User: How does this 63-residue minibinder sit on its target, a bacterial Zona occludens toxin N-terminal domain-containing protein?

Target: MTQKIAYLDISPRQTGKTSRLVKLANQLSADGHLVVYVAIPALVNGLREQMPHVTVLADGARLLDSVDPLKAIWFYDEFDWLTSTEIRQGGYYATTAQRVRTLGVDNPDNDLLMRLLEANGFRFERHFWPFGLEDDWLNTLRAEYTPEQFRALFLGEFLQ

Starting design: SLNEEVVSKLRQVEENKDNFSKKHQLNEELKELMPNVKNEKIRKWFGKLFIDFLREMIKVLMQ

Structure prediction before any mutation:
Amino acid sequence: MTQKIAYLDISPRQTGKTSRLVKLANQLSADGHLVVYVAIPALVNGLREQMPHVTVLADGARLLDSVDPLKAIWFYDEFDWLTSTEIRQGGYYATTAQRVRTLGVDNPDNDLLMRLLEANGFRFERHFWPFGLEDDWLNTLRAEYTPEQFRALFLGEFLQ
Amino acid sequence: SLNEEVVSKLRQVEENKDNFSKKHQLNEELKELMPNVKNEKIRKWFGKLFIDFLREMIKVLMQ
């Protein structure tokens, strides 16, 4: 049985991934769906405030026994940085890539990001900052990170 | 006004230096407002705070 997901966003840091997921999660919850949203622990309390009717879990937290995981619509925010990401039928996934994958080495059989890409029909969204910054901000970041880190974190690259 | 709303949020970012979750929410809100901000001093102020927060977020992700 082929697993399919509903949404895949692979974008640079701070490009609105969380805002887009929160909007979708709140819409689905308002429509009567049971929604479970997994995030890094540092954001959980703030996300609960923004999504009072969505079950927000820290990475690695267990779902309450009273909640059926097969009836929930799952959201994984920053999934490439989580330890507990699972591929869920109809799930919603967003991340900045933690590393750049290499075609022919990384594939759907051995890499979670590549498997999610396959589960989304090899389609994904990529979004960039909608605003201008001072000319040298990229150059400042380029000096602080390896070339690979820079491409993944700030250019949204994930596969070479 | 747009500038007043943005300035208020920028002050809140500075006032919440120890509240990562609040700064994250403010930065998300600011991203939607900034395309229409023309004031260069406000844009430079945002740019500095945005870059500082990017660095902080990466450290949090790496834990």

Advisor: Every statement about binding here rests on a prediction, with structures and outcomes alike computed rather than measured. The binder uses its second and third helices. Along helix 2, F20 and H24 lie against target L43, E28 hydrogen-bonds to target S19, and K31, M34 and P35 gather around target F131. Along helix 3, F50 and I51 meet a hydrophobic patch that includes target W129, F131 and W137, and R55 forms a salt bridge with target E144. Binder L54, M57, I58 and L61 surround target R13.

User: Binder H24 touches target T18 and L43, E28 bonds to target S19, and L61 meets target R13, I40 and W81. Judge the H24->N, E28->V, L61->F variant: does binding drop?

Advisor: Yes, it is predicted to drop, so the starting design remains the current lead. The variant has no reliable placement on the target, and no single substitution can be blamed.

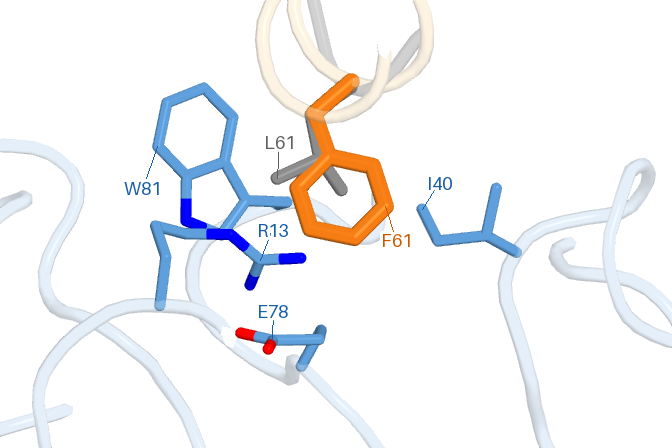
L61->F is shown near target R13, I40, E78 and W81, with the old side chain gray, the new one orange and target residues blue. In every panel, a dashed line is a polar contact in that particular model; the text counts only contacts that most of the models share.

User: Binder F50 rests on target Q14, W129, F131 and L133, F53 touches target Q14, and M62 grazes target W81 and Q149. Can F50->M, F53->Q and M62->N together out-bind the current lead?

Advisor: No, the variant falls far short in the predictions. Losing two aromatic rings may remove important packing, but there is no trustworthy pose to check.

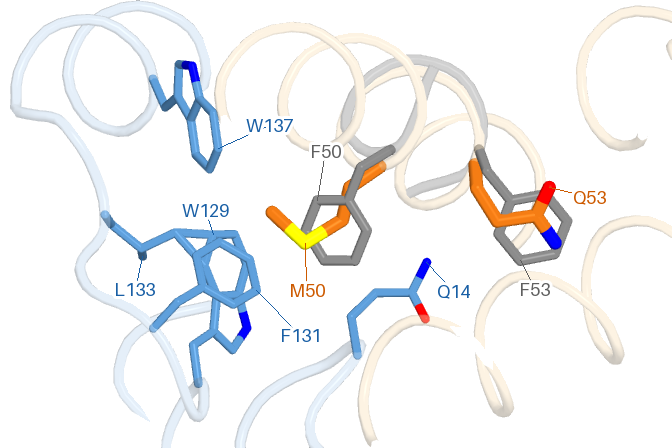
F50->M and F53->Q beside target Q14, W129, F131 and L133.

User: Could you tell me whether E28->Y alone, replacing the glutamate bonded to target S19, damages the interface?

Advisor: Yes, predicted binding suffers. No dependable pose emerges, so it is only a guess that tyrosine is too bulky here.

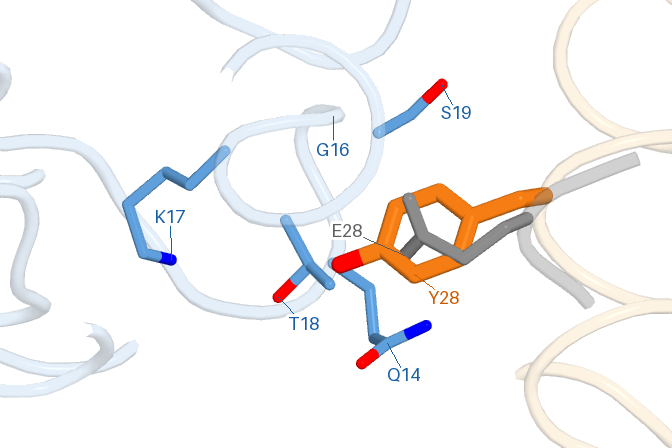
E28->Y beside target G16, T18 and S19.

User: Binder M57, on helix 3, lies against target R13 and I40. Judge M57->D: does binding drop?

Advisor: No, predicted binding climbs sharply, and this becomes the current lead. D57 forms a salt bridge with target R13 and a hydrogen bond to target Q14, which binder K31 now bonds to as well. Pairing the arginine with a negative charge probably outweighs the contacts lost elsewhere, including binder E28's bond to the target S19 side chain.

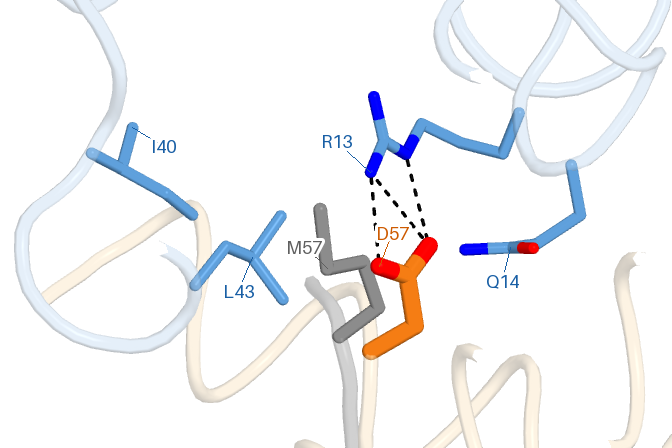
M57->D beside target R13, Q14 and I40.

User: Binder E28 still bonds to the backbone of target S19. Can E28->T out-bind the current lead?

Advisor: Yes, it is predicted to, and T28 is carried forward with D57. Threonine only brushes target S19, and binder H24 loses its packing on target T18 and L43, so the contacts do not explain the gain.

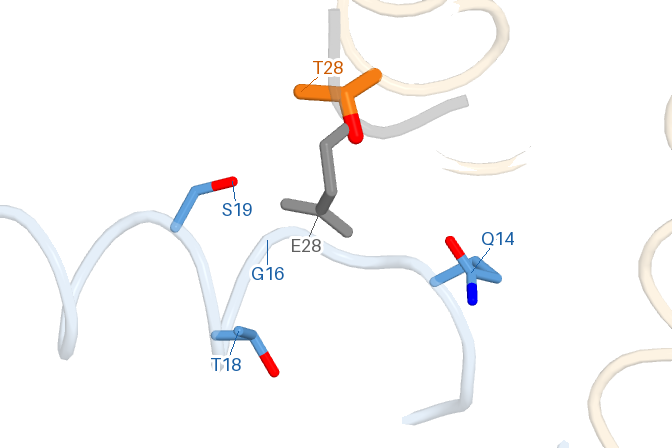
E28->T beside target G16, T18 and S19.

User: Binder N27, on helix 2, has no consistent contact with the target. Would N27->F damage the interface?

Advisor: No, binding is expected to hold, and the current lead stays. The ring finds no lasting partner either, which probably explains the tie.

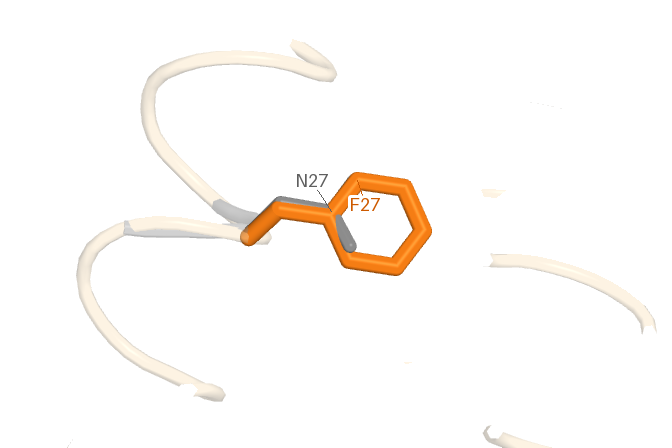
N27->F, with no target residue near enough to draw.

User: Binder K31 bonds to target Q14 and touches target F131, G47 grazes target W137, and F50 sits in the hydrophobic patch. Judge K31->V, G47->V and F50->G together: does binding drop?

Advisor: Yes, modelled binding drops steeply. V31 meets target T15 and V47 meets target W137, while G50 only skims that tryptophan. Emptying the space the ring filled is a plausible cause, though the lysine's hydrogen bonds vanish too, and this variant cannot separate the effects.

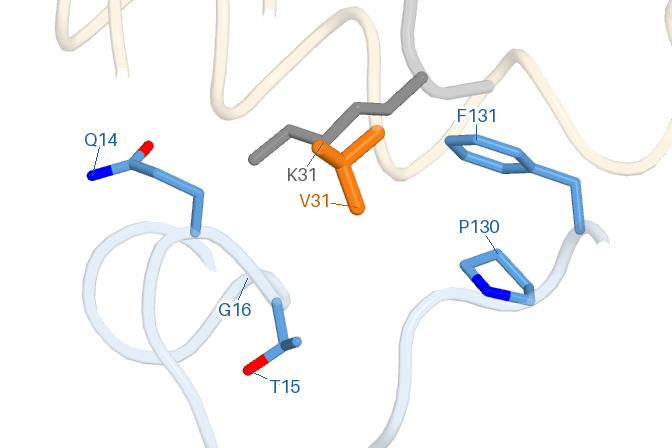
K31->V beside target Q14, T15 and F131.

User: Binder P35 touches target P130 and F131, E40 lies near the like charge of target E134, and I51 meets target W137 and L141. Can P35->I, E40->Q and I51->L beat the current lead?

Advisor: No, the prediction is a tie, so none is kept. I35 retains target P130, Q40 makes no regular contact, and L51 keeps both partners. Similar hydrophobic side chains seem to do similar work.

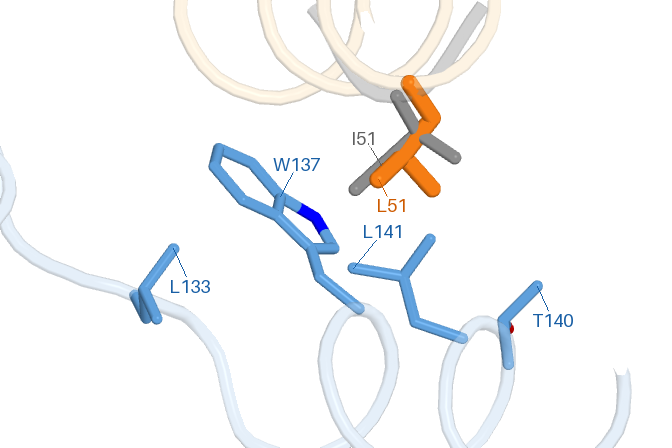
I51->L beside target W137 and L141.

User: Can you tell me whether F50->I alone, removing the ring from target Q14, W129, F131 and L133, harms the interface?

Advisor: Yes, binding is predicted to suffer. I50 reaches target W129 and W137 but gives up the ring's other partners, and binder I51 loses target L141. A smaller, branched side chain apparently cannot span this patch as phenylalanine does.

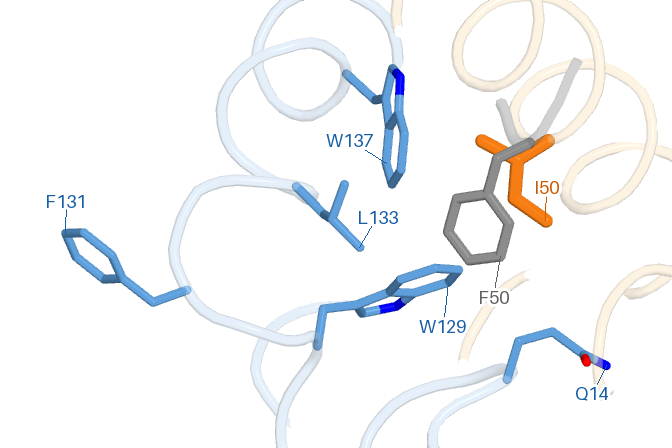
F50->I beside target W129, F131, L133 and W137.

User: Binder K31 bonds to both backbone and side chain of target Q14 and leans on target F131. Judge K31->F: does binding drop?

Advisor: No, computed binding holds steady, and the current lead stays. F31 lies against target T15, P130 and F131, so added nonpolar packing may offset the lost hydrogen bonds.

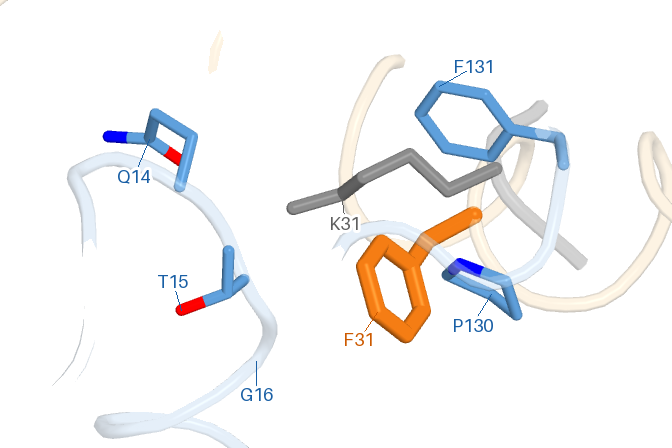
K31->F beside target Q14, T15, P130 and F131.

User: Binder K48, on helix 3, has no regular target partner. Can K48->M out-bind the current lead?

Advisor: No, it ties in the predictions and is set aside. Methionine does not engage the target either, so there is probably little to gain or lose.

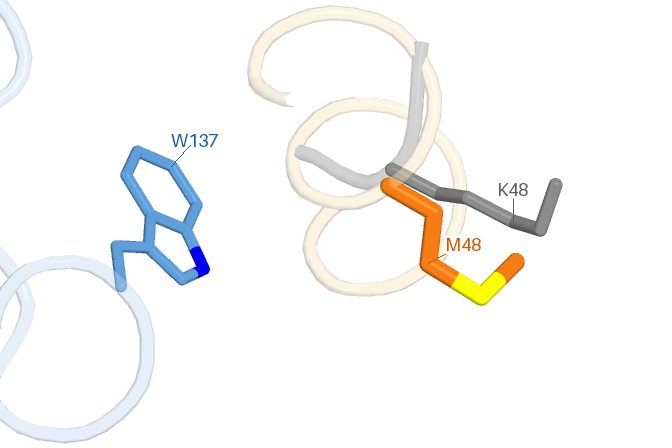
K48->M beside target W137.

User: Binder E40 sits near the negative charge of target E134. Could you say whether E40->H damages the interface?

Advisor: No, predicted binding holds, leaving the current lead in place. Histidine removes the like-charge pairing but makes no lasting contact. Together with the earlier tie involving E40->Q, this suggests that any repulsion costs little.

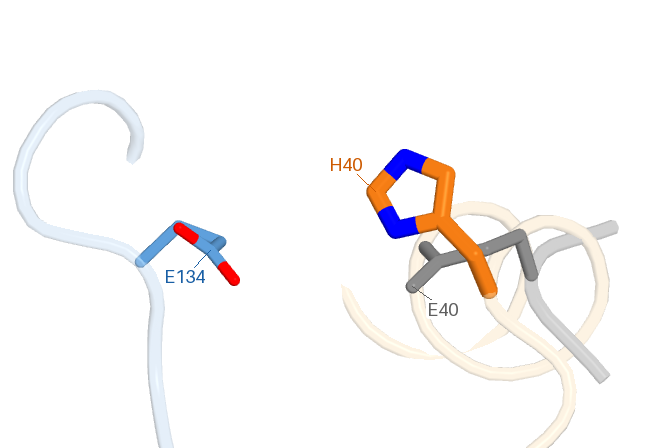
E40->H beside target E134.

User: Binder F20 starts out on target A42 and L43 but has no stable contact in the current lead. Judge F20->E: does binding drop?

Advisor: No, it is predicted to hold steady, and F20 stays. Glutamate also finds no partner, while binder L54 picks up target W129. The ring seems dispensable in this background.

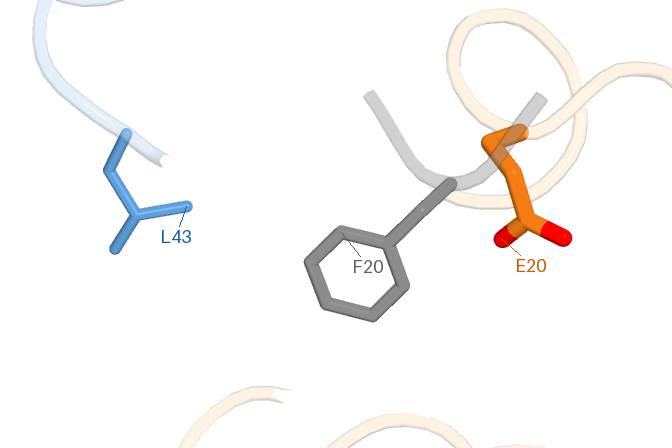
F20->E beside target L43.

User: Binder I58 nestles among target R13, Y145, L153 and F154. Can I58->F out-bind the current lead?

Advisor: No, modelled binding is level, so I58 stays. F58 keeps only target Y145 and L153. Gains elsewhere may compensate, including a salt bridge from binder R43 to target E134.

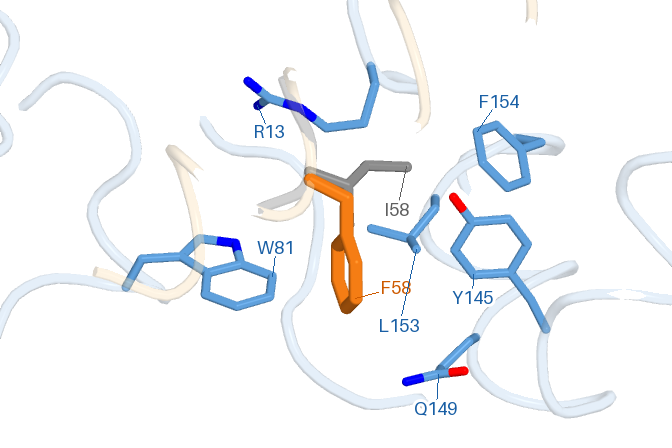
I58->F beside target R13, Y145, L153 and F154.

User: Binder D57 pairs with target R13 and bonds to target Q14. Would you be able to tell me whether D57->F damages the interface?

Advisor: Yes, predicted binding suffers badly. F57 lies against target R13, Q14 and I40, but the salt bridge is gone, as are hydrogen bonds to that glutamine. Methionine and phenylalanine both offer packing and both fare far worse than aspartate, which suggests that this site rewards charge and hydrogen bonding.

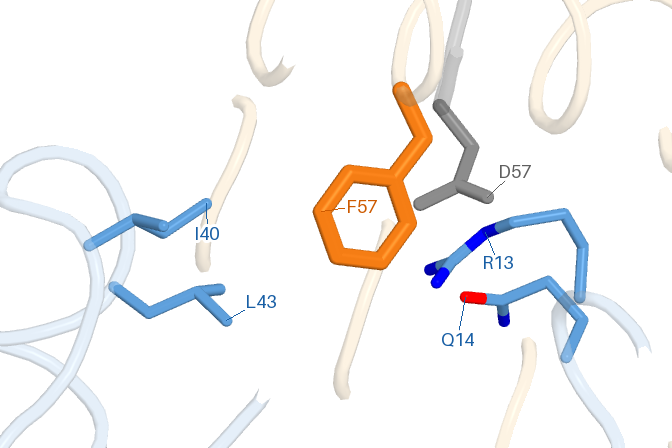
D57->F beside target R13, Q14 and I40.

User: Binder V60, near the end of helix 3, just brushes target A42. Judge V60->F: does binding drop?

Advisor: No, it is expected to hold steady, and V60 stays. The ring rests more fully on target A42, but this small contact apparently adds little.

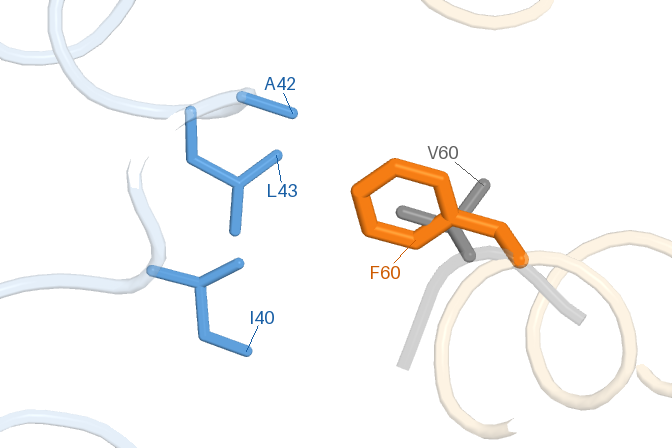
V60->F beside target I40, A42 and L43.

User: Binder H24 grazes target Q14, T28 grazes target S19, and K31 engages target Q14 and F131. Can H24->F, T28->E and K31->V together out-bind the current lead?

Advisor: Yes, in the predictions they can, and this becomes the current lead. F24 covers target Q14, T18 and L43. The restored E28 lies along target G16 and T18 and bonds to the backbone and side chain of target S19. V31 meets target P130 and F131. Helix 2 seems to seat more snugly, although no one substitution can take the credit.

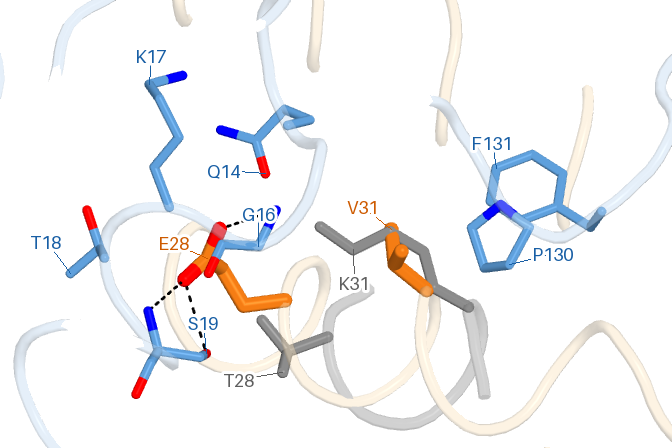
K31->V and T28->E beside target G16, T18, S19, P130 and F131.

User: With binder E28 now engaging target G16, T18 and S19, would E28->G damage the interface?

Advisor: No, computed binding holds, and the current lead keeps E28. Glycine hardly reaches target S19, so the glutamate's hydrogen bonds probably bring little net benefit, perhaps because water satisfies those groups equally well.

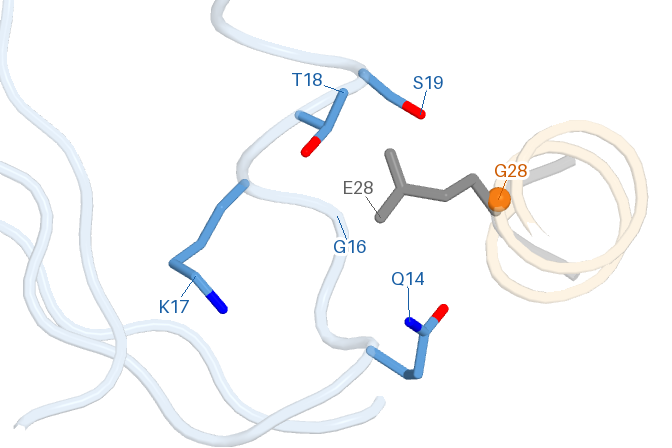
E28->G beside target G16, T18 and S19.

User: Binder E28 bonds to target S19, F50 spans target Q14, W129, F131 and L133, and F53 touches target Q14. Judge E28->S, F50->L and F53->N together: does binding drop?

Advisor: Yes, it is predicted to drop. S28 and N53 only skim target S19 and Q14, respectively, and L50 meets target F131 and W137. New polar contacts, including a salt bridge from binder E32 to target K23, do not rescue it. The loss fits the other replacements of F50, though the cause is not isolated here.

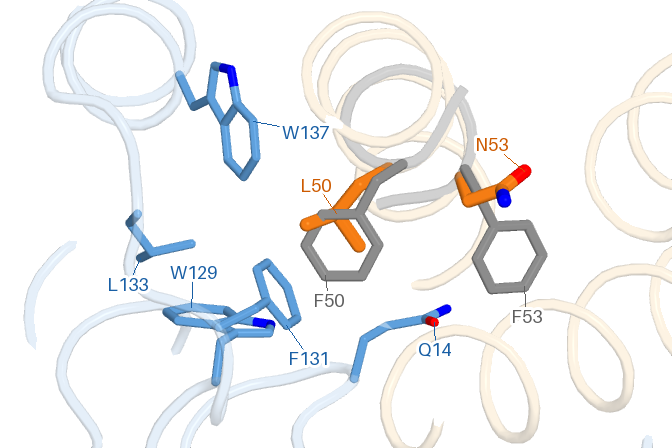
F50->L and F53->N beside target Q14, W129, F131 and W137.

User: Which design comes out best overall?

Advisor: The one carrying H24->F, K31->V and M57->D, with position 28 back at its original glutamate. It is predicted to bind far better than the starting design, and its interface is modelled with confidence.

Final design: SLNEEVVSKLRQVEENKDNFSKKFQLNEELVELMPNVKNEKIRKWFGKLFIDFLREDIKVLMQ

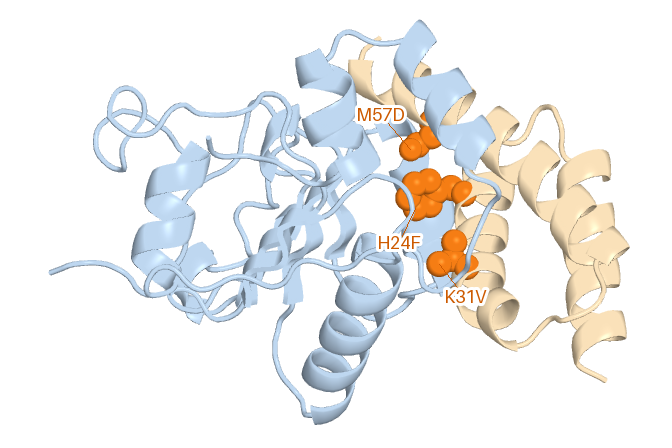
The whole final complex, with the target pale blue, the binder pale orange and side chains that differ from the start as orange spheres.

User: What does this target want from a binder?

Advisor: The predictions most clearly favor two features on helix 3: aspartate at 57, facing target R13, and phenylalanine at 50, spread across target Q14, W129, F131 and L133. Around them, binder I51, L54, I58 and L61 supply nonpolar packing, and R55 pairs with target E144, though the need for each is not established.

On helix 2, they favor an aromatic ring at 24, against target T18 and L43, combined with valine at 31, against target P130 and F131. That benefit appears only as a package with E28, which can then shrink to glycine without a clear cost.

The predictions argue against a hydrophobic residue at binder position 57, a smaller nonaromatic one at 50, and tyrosine at 28. Extra hydrophobic surface at 27, 48 or 60 brings no clear predicted gain, nor does removing the charge at 40.